The target is thioredoxin from Micrococcales.

Target sequence: MTAKATTSATFEQDVLQADGPVLVDFWAEWCGPCRMVSPVLDEIAAENPDKITVLKLNVDENPDLAMKYQITSIPAMKVFDKGEVKTSIIGAKPKFALEQDLADYLK

Starting binder sequence: SKREELMELLRIAIEMVENFPFEDEEEKEMLLESLELDLEVVEEIPDKKLLKAAESIIGFLEFFLDYTKNEDVKKLVEEIKDMFVDFLIENQ

Folding the sequences together gives this model.
Amino acid sequence: MTAKATTSATFEQDVLQADGPVLVDFWAEWCGPCRMVSPVLDEIAAENPDKITVLKLNVDENPDLAMKYQITSIPAMKVFDKGEVKTSIIGAKPKFALEQDLADYLK
Amino acid sequence: SKREELMELLRIAIEMVENFPFEDEEEKEMLLESLELDLEVVEEIPDKKLLKAAESIIGFLEFFLDYTKNEDVKKLVEEIKDMFVDFLIENQ
């Protein structure tokens, strides 16, 4: 299953006002490594549906949000909880490393 | 063209990784998967995004230099990275 997209128009509702932790996957079409990370994140979300939600944000289509959250390199992931960034993960990583980074949420 | 040059560099990089005697097969698979996806990306995107794609390729290789603990793999990845850095210098 593919994670839902979020945009500048929906981000407040989808992410900042969400009831639980939301991982936002920042990506772009030109980012080859993003294609490697996205299915791993979809898998983690599918295995942990009550613990974390994964959404995707295209930085070319939403440059205002990319600038606001200081996305200078992709792939980049940020976990939002209660409207605040709690965790930032940068770079392509295998599933076990991403699960370690997310361990506080996947318990 | 820039696209054809970048795709050729990616094919060379893939061959270099395929022929290298990795001790850790997961490292080999990770590099190959990334480079093969980069080849798909470069084939698909508009010309104006090609330099961004090259920057992204370099970014992953820099991450990989920090990821691997094998000094011979680091040398391989540095050689591969240098090809794409040269591409950027020549095409900016």
């Amino acid at each position: 299953m593919t994670a839902k997209a979020t945009t500048s128009a929906t981000f407040e509702q989808d992410v900042l006002q969400a009831d639980g932790p939301v991982l936002v996957d920042f990506w772009a079409e030109w980012c080859g490594p993003c294609r490697m990370v996205s299915p791993v994140l979809d898998e983690i979300a599918a295995e942990n549906p009550d613990k974390i939600t994964v959404l995707k944000l295209n930085v070319d289509e939403n440059p205002d949000l990319a600038m606001k959250y200081q996305i200078t390199s992709i792939p980049a992931m940020k976990v939002f909880d209660k409207g605040e960034v709690k965790t930032s993960i940068i770079g392509a990583k295998p599933k076990f490393a991403l699960e370690q980074d997310l361990a506080d949420y996947l318990k | 063209s820039k696209r054809e040059e970048l795709m050729e560099l990616l094919r060379i990089a893939i061959e270099m990784v395929e022929n290298f005697p990795f001790e850790d097969e997961e490292e080999k698979e990770m590099l190959l998967e990334s480079l093969e996806l980069d080849l798909e990306v470069v084939e698909e995107i508009p010309d104006k995004k090609l330099l961004k794609a090259a920057e992204s390729i370099i970014g992953f290789l820099e991450f990989f230099l920090d990821y691997t603990k094998n000094e011979d793999v680091k040398k391989l990845v540095e050689e591969i990275k240098d090809m794409f850095v040269d591409f950027l210098i020549e095409n900016q």

All structures and binding outcomes here are computed predictions, with no experiments behind them.

## Variant 1: K49N

K49N leaves predicted affinity about the same. Lys49, in the binder's helix 3, rests against target Trp30 and forms a salt bridge with target Asp60. Asparagine keeps only the tryptophan contact, suggesting that the charge pair contributes little. The starting design remains the running best.

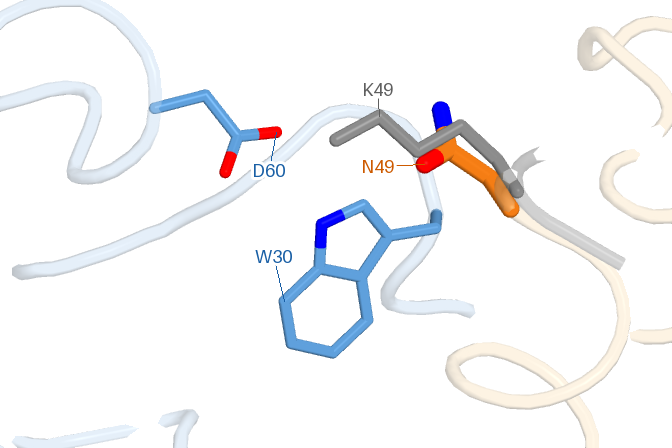
K49N, with the old side chain in gray, the new one in orange, and target Trp30 and Asp60 in blue. The close-ups each come from a single predicted structure, whose polar contacts are dashed; the discussion ignores those that don't recur across predictions.

## Variant 2: I45S/K52I/A53F/F63M

I45S/K52I/A53F/F63M is predicted to impair binding severely. In the running best, loop residue Ile45 and helix 3 residues Lys52 and, marginally, Ala53 meet target Trp30, while Phe63 lies against target Ala92. The variant has no reliable placement on the target, and no single replacement can be blamed.

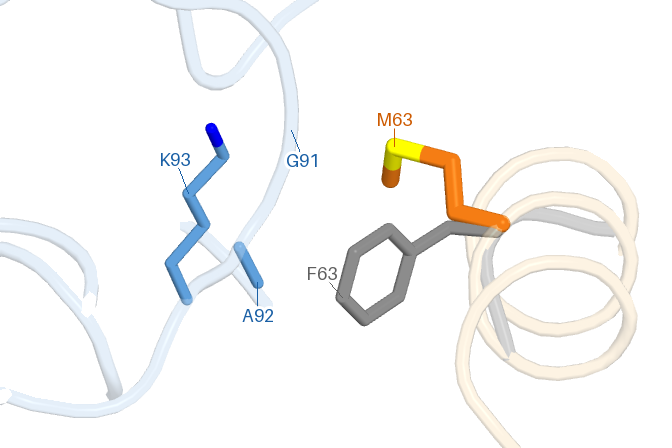
F63M beside target Gly91, Ala92 and Lys93, with the variant overlaid on the earlier pose.

## Variant 3: V41I

With V41I, predicted affinity is far lower. Binder Val41, in helix 2, sits against target Trp30 and Arg35. Isoleucine is also hydrophobic and branched, and only one carbon larger, yet no convincing complex emerges. Space here may be very limited.

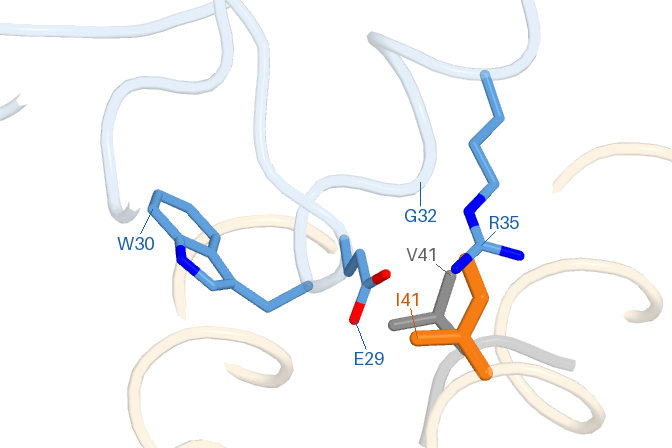
V41I near target Glu29, Trp30, Gly32 and Arg35.

## Variant 4: V41Q

Predicted affinity decreases sharply with V41Q, and the binding arrangement becomes uncertain. Glutamine is longer than valine and ends in a polar amide, so it probably fits poorly where valine meets target Trp30 and Arg35.

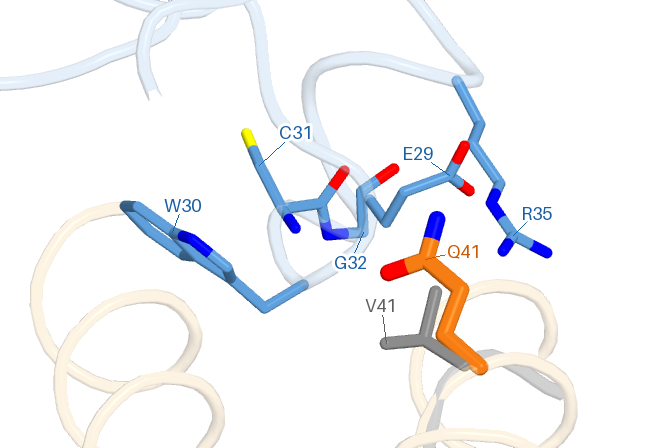
V41Q superimposed on the earlier pose, near target Trp30, Cys31, Gly32 and Arg35.

## Variant 5: D38N

D38N is predicted to impair binding greatly. Binder Asp38, in helix 2, only grazes target Gly32 and Pro33. Asparagine removes its charge with little change in size, yet the variant cannot be positioned with confidence. These faint contacts do not explain the loss.

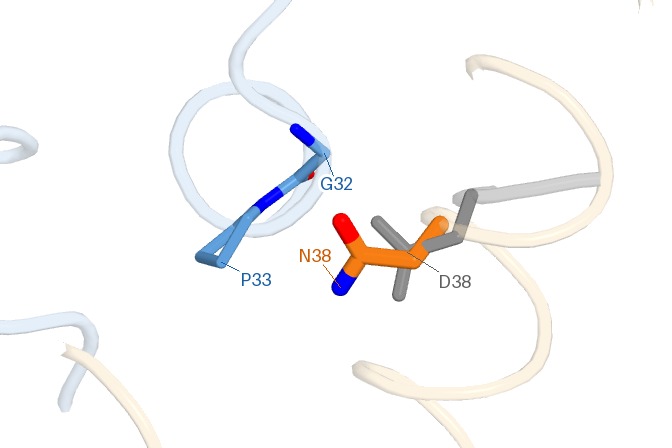
D38N beside target Gly32 and Pro33.

## Variant 6: E40R/S56G/F63V/Y67M

For E40R/S56G/F63V/Y67M, predicted affinity is much lower. Beforehand, binder Glu40 brushes target Arg35, while Ser56, Phe63 and Tyr67 along helix 3 meet target Trp30, Ala92 and Pro94, respectively. The new contacts are uncertain. Arginine might repel target Arg35 and glycine might loosen the helix, but neither effect is isolated.

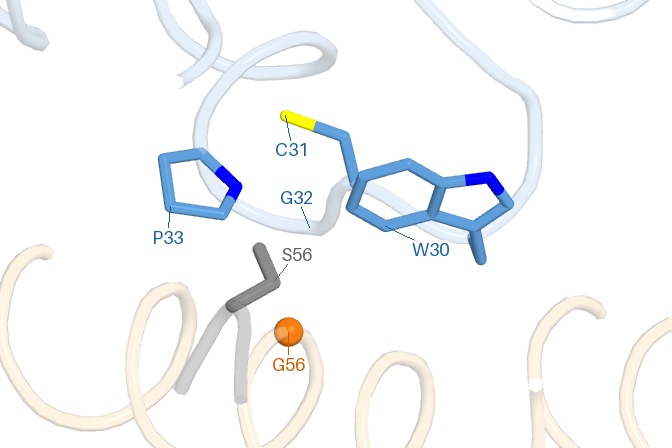
S56G near target Trp30, Cys31, Gly32 and Pro33.

## Variant 7: E33Q/L37M/E44D/A53K

E33Q/L37M/E44D/A53K brings a large decrease in predicted affinity. On binder helix 2, Glu33 and Leu37 originally touch target Met36, Leu37 also meets target Arg35, and Glu44 forms a salt bridge with that arginine. The shorter Asp44 may not reach its partner, though without a dependable model of the complex this remains a guess.

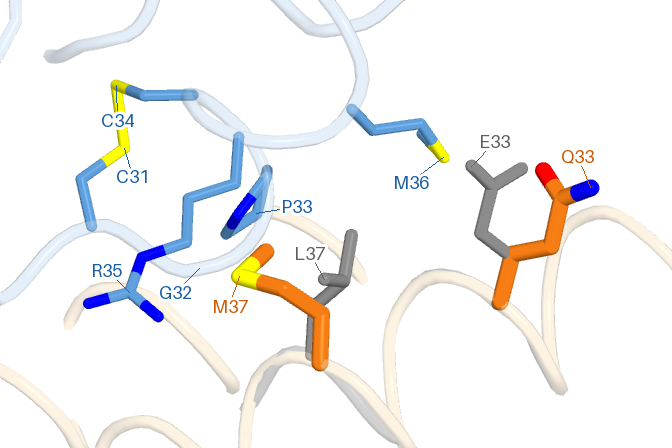
L37M and E33Q placed on the earlier pose, beside the target stretch from Cys31 to Met36.

## Variant 8: F63N

F63N is predicted to improve binding greatly. On binder helix 3, the phenyl ring resting against target Ala92 gives way to an amide that hydrogen bonds to that residue's backbone. This part of the target loop appears better served by a small polar partner than by a bulky ring. The variant becomes the running best.

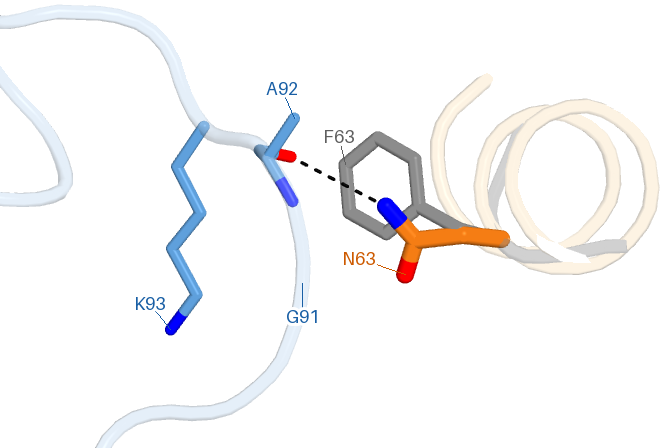
F63N beside target Gly91, Ala92 and Lys93.

## Variant 9: Y67E

Adding Y67E lowers predicted affinity. Binder Tyr67, in helix 3, lies against target Pro94, whereas glutamate finds no lasting contact. Aromatic rings pair well with proline, and losing that pairing probably outweighs a new contact between binder Met30 and target Ala92.

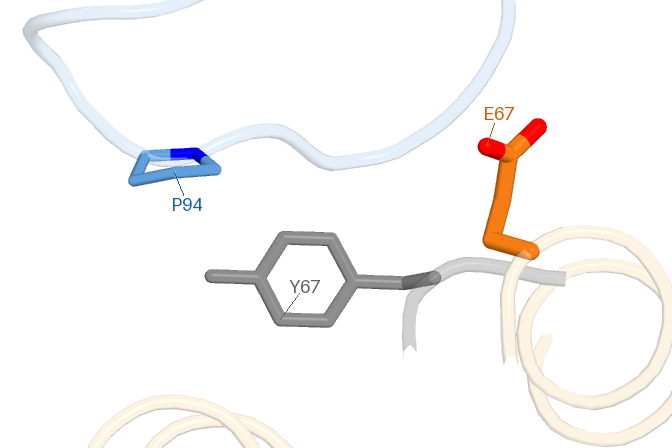
Y67E near target Pro94.

## Variant 10: L37F/E44R/I45G/A53Y

Predicted affinity is far lower with L37F/E44R/I45G/A53Y, and no trustworthy bound arrangement results. The binder's Glu44, the salt bridge partner of target Arg35, becomes positive, and Ile45 loses the side chain that meets target Trp30. Either change could matter, as could crowding from the new rings.

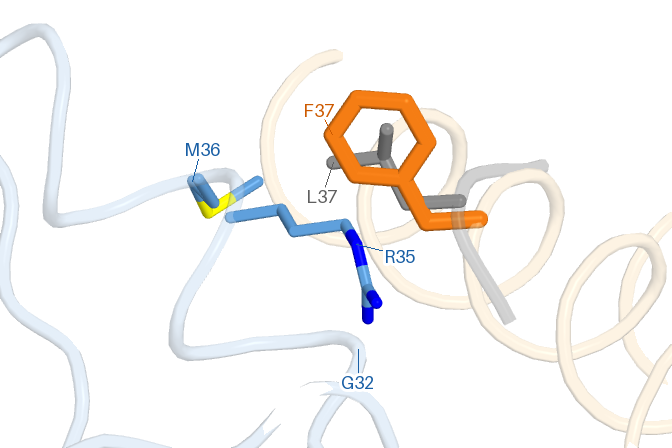
L37F beside target Gly32, Arg35 and Met36.

## Variant 11: S34V/D38S/L61Y/Y67L

With S34V/D38S/L61Y/Y67L, predicted affinity is essentially unchanged. Binder Val34, in helix 2, settles against target Pro33 and Met36, which serine only skims, and Leu67 meets target Lys93 instead of Pro94. Binder Ser38 stays peripheral, and position 61 still makes no steady contact. Elsewhere, binder Met30 reaches target Lys93 and binder Ser56 reaches target Cys31. The added packing brings no net benefit, so these replacements are not kept.

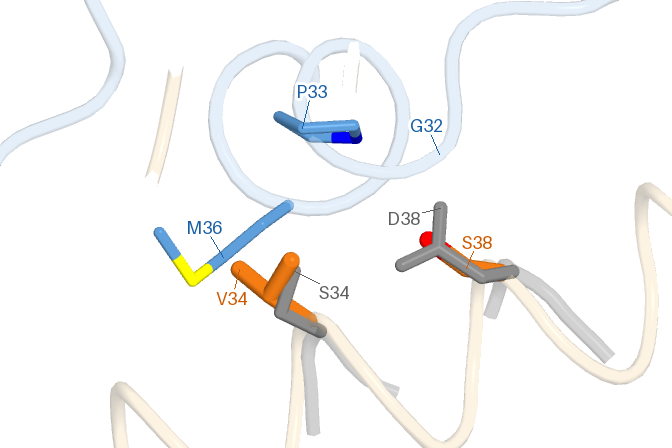
S34V and D38S near target Gly32, Pro33 and Met36.

## Variant 12: L37R/D38T/E44D/F60L

L37R/D38T/E44D/F60L is predicted to impair binding. Binder Arg37 stays against target Arg35 but trades Met36 for Gly32, while binder Asp44 loses the salt bridge and Thr38 remains marginal. On helix 3, Leu60 keeps target Pro33 but lacks phenylalanine's reach to Met36 and Ala92. New packing by binder Ser34, Ser56 and Ile57 apparently cannot compensate.

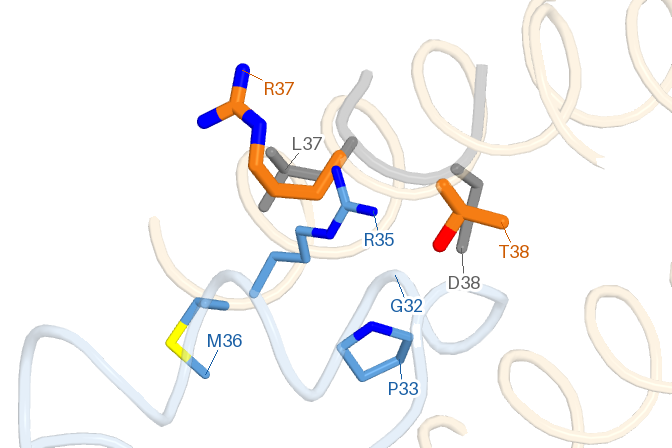
L37R and D38T beside target Gly32, Pro33, Arg35 and Met36.

## Variant 13: E33K/L37D/K48D

Predicted affinity decreases with E33K/L37D/K48D. Binder positions 33 and 37 now only brush target Met36, and Asp37 also loses leucine's close fit against target Arg35. Position 48, in helix 3, has no stable contact either way. Reduced nonpolar packing is a likely cause, despite a new salt bridge from binder Glu40 to target Arg35.

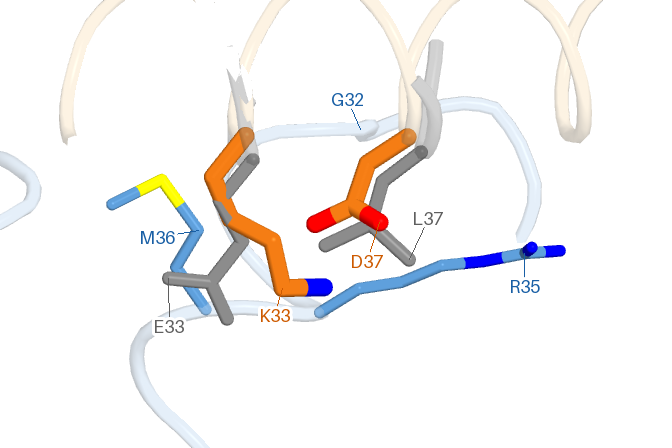
L37D and E33K near target Gly32, Arg35 and Met36.

## Variant 14: E33L/K49W/K52V

E33L/K49W/K52V gives much lower predicted affinity. Binder Leu33 still meets target Met36, and Trp49 and Val52 still meet target Trp30. The salt bridge to target Asp60 becomes a simple packing contact, while binder Glu40 pairs with target Arg35. Since K49N loses the same bridge without apparent cost, the contacts leave this drop unexplained.

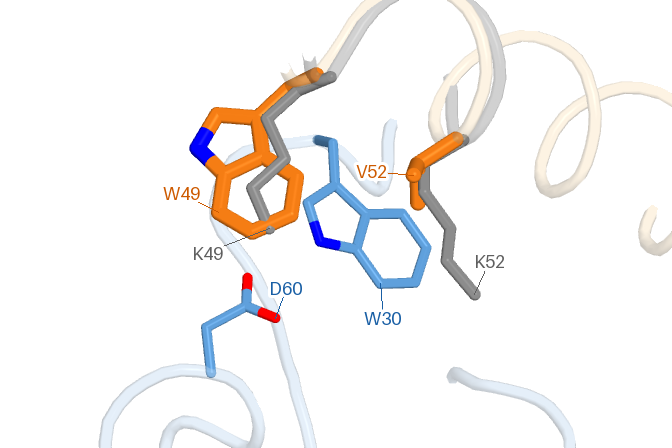
K49W and K52V beside target Trp30 and Asp60.

## Variant 15: E23K/M30F/D38S/K49T

Predicted affinity increases with E23K/M30F/D38S/K49T. In binder helix 2, Met30 touches target Met36, whereas Phe30 also reaches Ala92, Lys93 and Pro94. A ring spanning the target's helix and loop is a plausible source of the gain, though it is not tested alone.

Binder Thr49 keeps target Trp30 but gives up the bridge to Asp60. The binder's Ser38 stays marginal, and its loop residue 23 still makes no steady contact. Binder Ser34, Val41 and Ala53 gain packing against target Met36, Gly32 and Trp30, respectively. All four replacements join F63N in the running best.

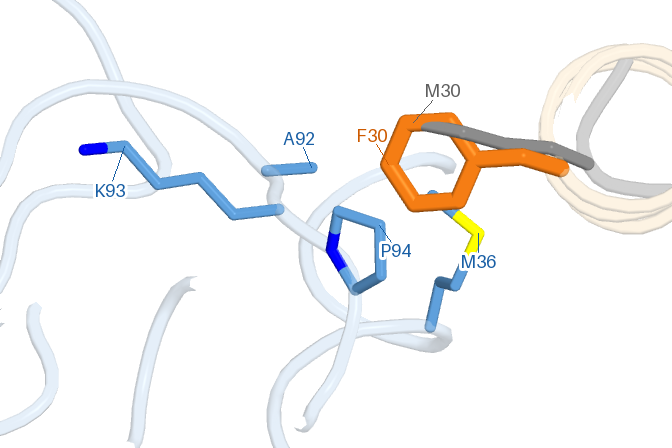
M30F beside target Met36, Ala92, Lys93 and Pro94.

## Variant 16: E26D/E40I/V41L/K52R

E26D/E40I/V41L/K52R is predicted to impair binding strongly. Binder Leu41 keeps target Arg35 but exchanges Trp30 and Gly32 for Cys31. Binder Arg52 stays on target Trp30 and adds a salt bridge to Asp60, while helix 2 positions 26 and 40 still make little or no contact. Extra bulk at position 41 is the likeliest problem, given V41I.

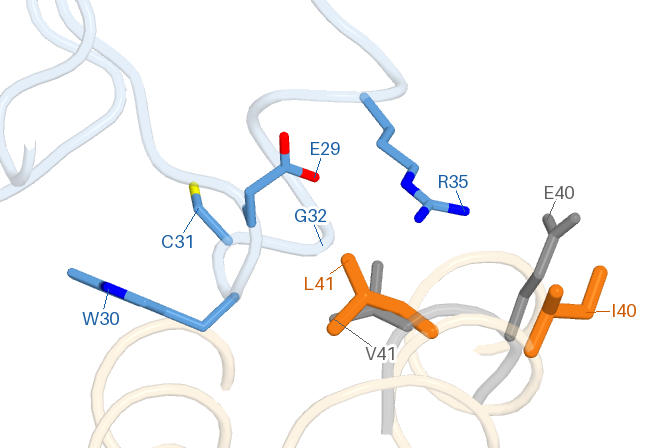
V41L and E40I near target Trp30, Cys31, Gly32 and Arg35.

## Variant 17: V41M

With V41M alone, predicted affinity decreases steeply. Binder Met41 retains valine's contacts with target Trp30 and Arg35, trading Gly32 for Cys31, and binder Ala53 loses its packing against target Trp30. The longer side chain may disturb the close fit around the tryptophan.

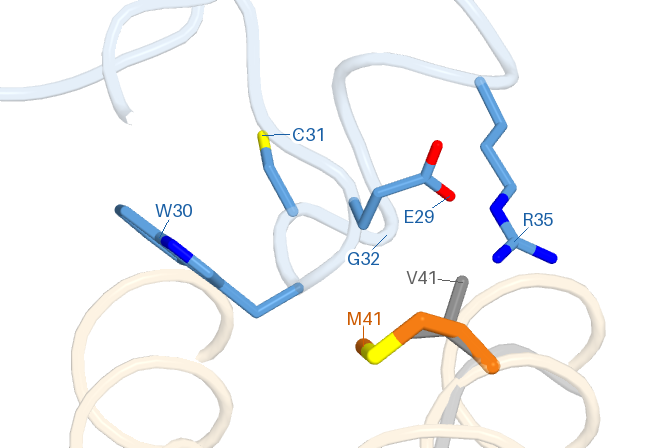
V41M beside target Trp30, Cys31, Gly32 and Arg35.

## Variant 18: L9V/S34G/S56A

Predicted affinity is higher with L9V/S34G/S56A. Binder Ala56 meets target Trp30 and Cys31 just as serine does, and shedding the hydroxyl may suit these nonpolar neighbors. Binder Gly34 has less contact with target Met36 than serine, and position 9, in helix 1, makes no steady contact before or after. The contacts do not reveal which replacement helps, and all three are carried forward.

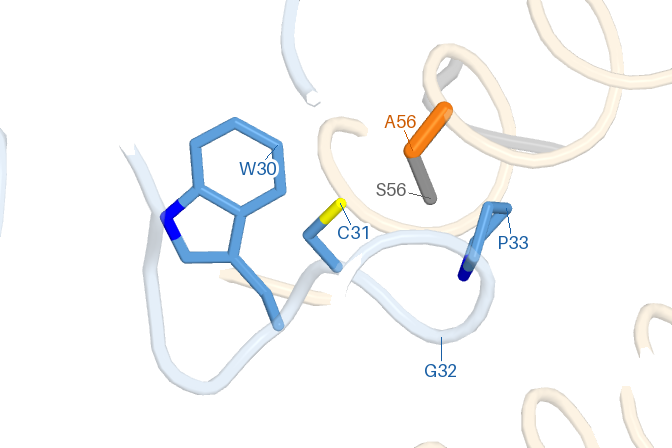
S56A near target Trp30, Cys31, Gly32 and Pro33.

## What this target wants

Variant 18 is the overall best, with far higher predicted affinity than the start and a confidently modelled interface. It carries L9V/E23K/M30F/S34G/D38S/K49T/S56A/F63N.

Final binder sequence: SKREELMEVLRIAIEMVENFPFKDEEEKEFLLEGLELSLEVVEEIPDKTLLKAAEAIIGFLENFLDYTKNEDVKKLVEEIKDMFVDFLIENQ

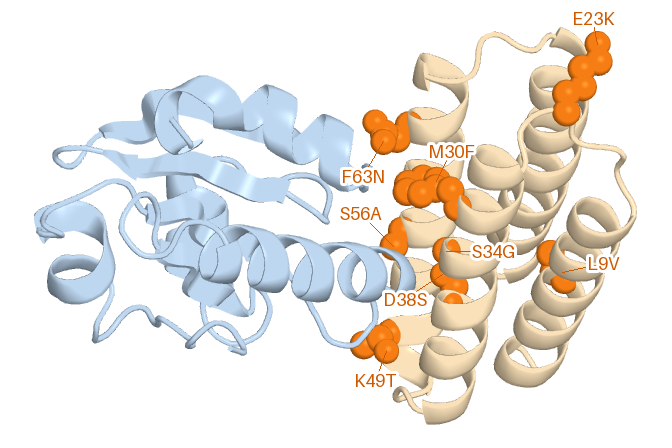
The final complex, with the target in pale blue, the binder in pale orange, and side chains that differ from the start as orange spheres.

The predictions favor a snug enclosure of target Trp30 by binder Val41, Ile45, Thr49, Lys52, Ala53 and Ala56. Position 41 appears to need compact valine, since every variant with a larger residue there has far lower predicted affinity. A salt bridge to target Asp60 seems optional.

Along the target's Pro33, Arg35 and Met36, they favor hydrophobic Leu37 and Phe60 on the binder, with Glu33 against the methionine and Glu44 paired with the arginine. At the target loop from Ala92 to Pro94, the clearest preference is for a small hydrogen-bonding residue, binder Asn63. Aromatic Phe30 and Tyr67 accompany it, the latter touching and hydrogen bonding to target Lys93 in the final model.

The predictions argue against enlarging binder Val41, or placing glutamate at position 67 or asparagine at 38. Less certainly, because these changes come in groups, they also disfavor a charge at binder position 37, bulk at 53, and shortening Glu44 or reversing its charge.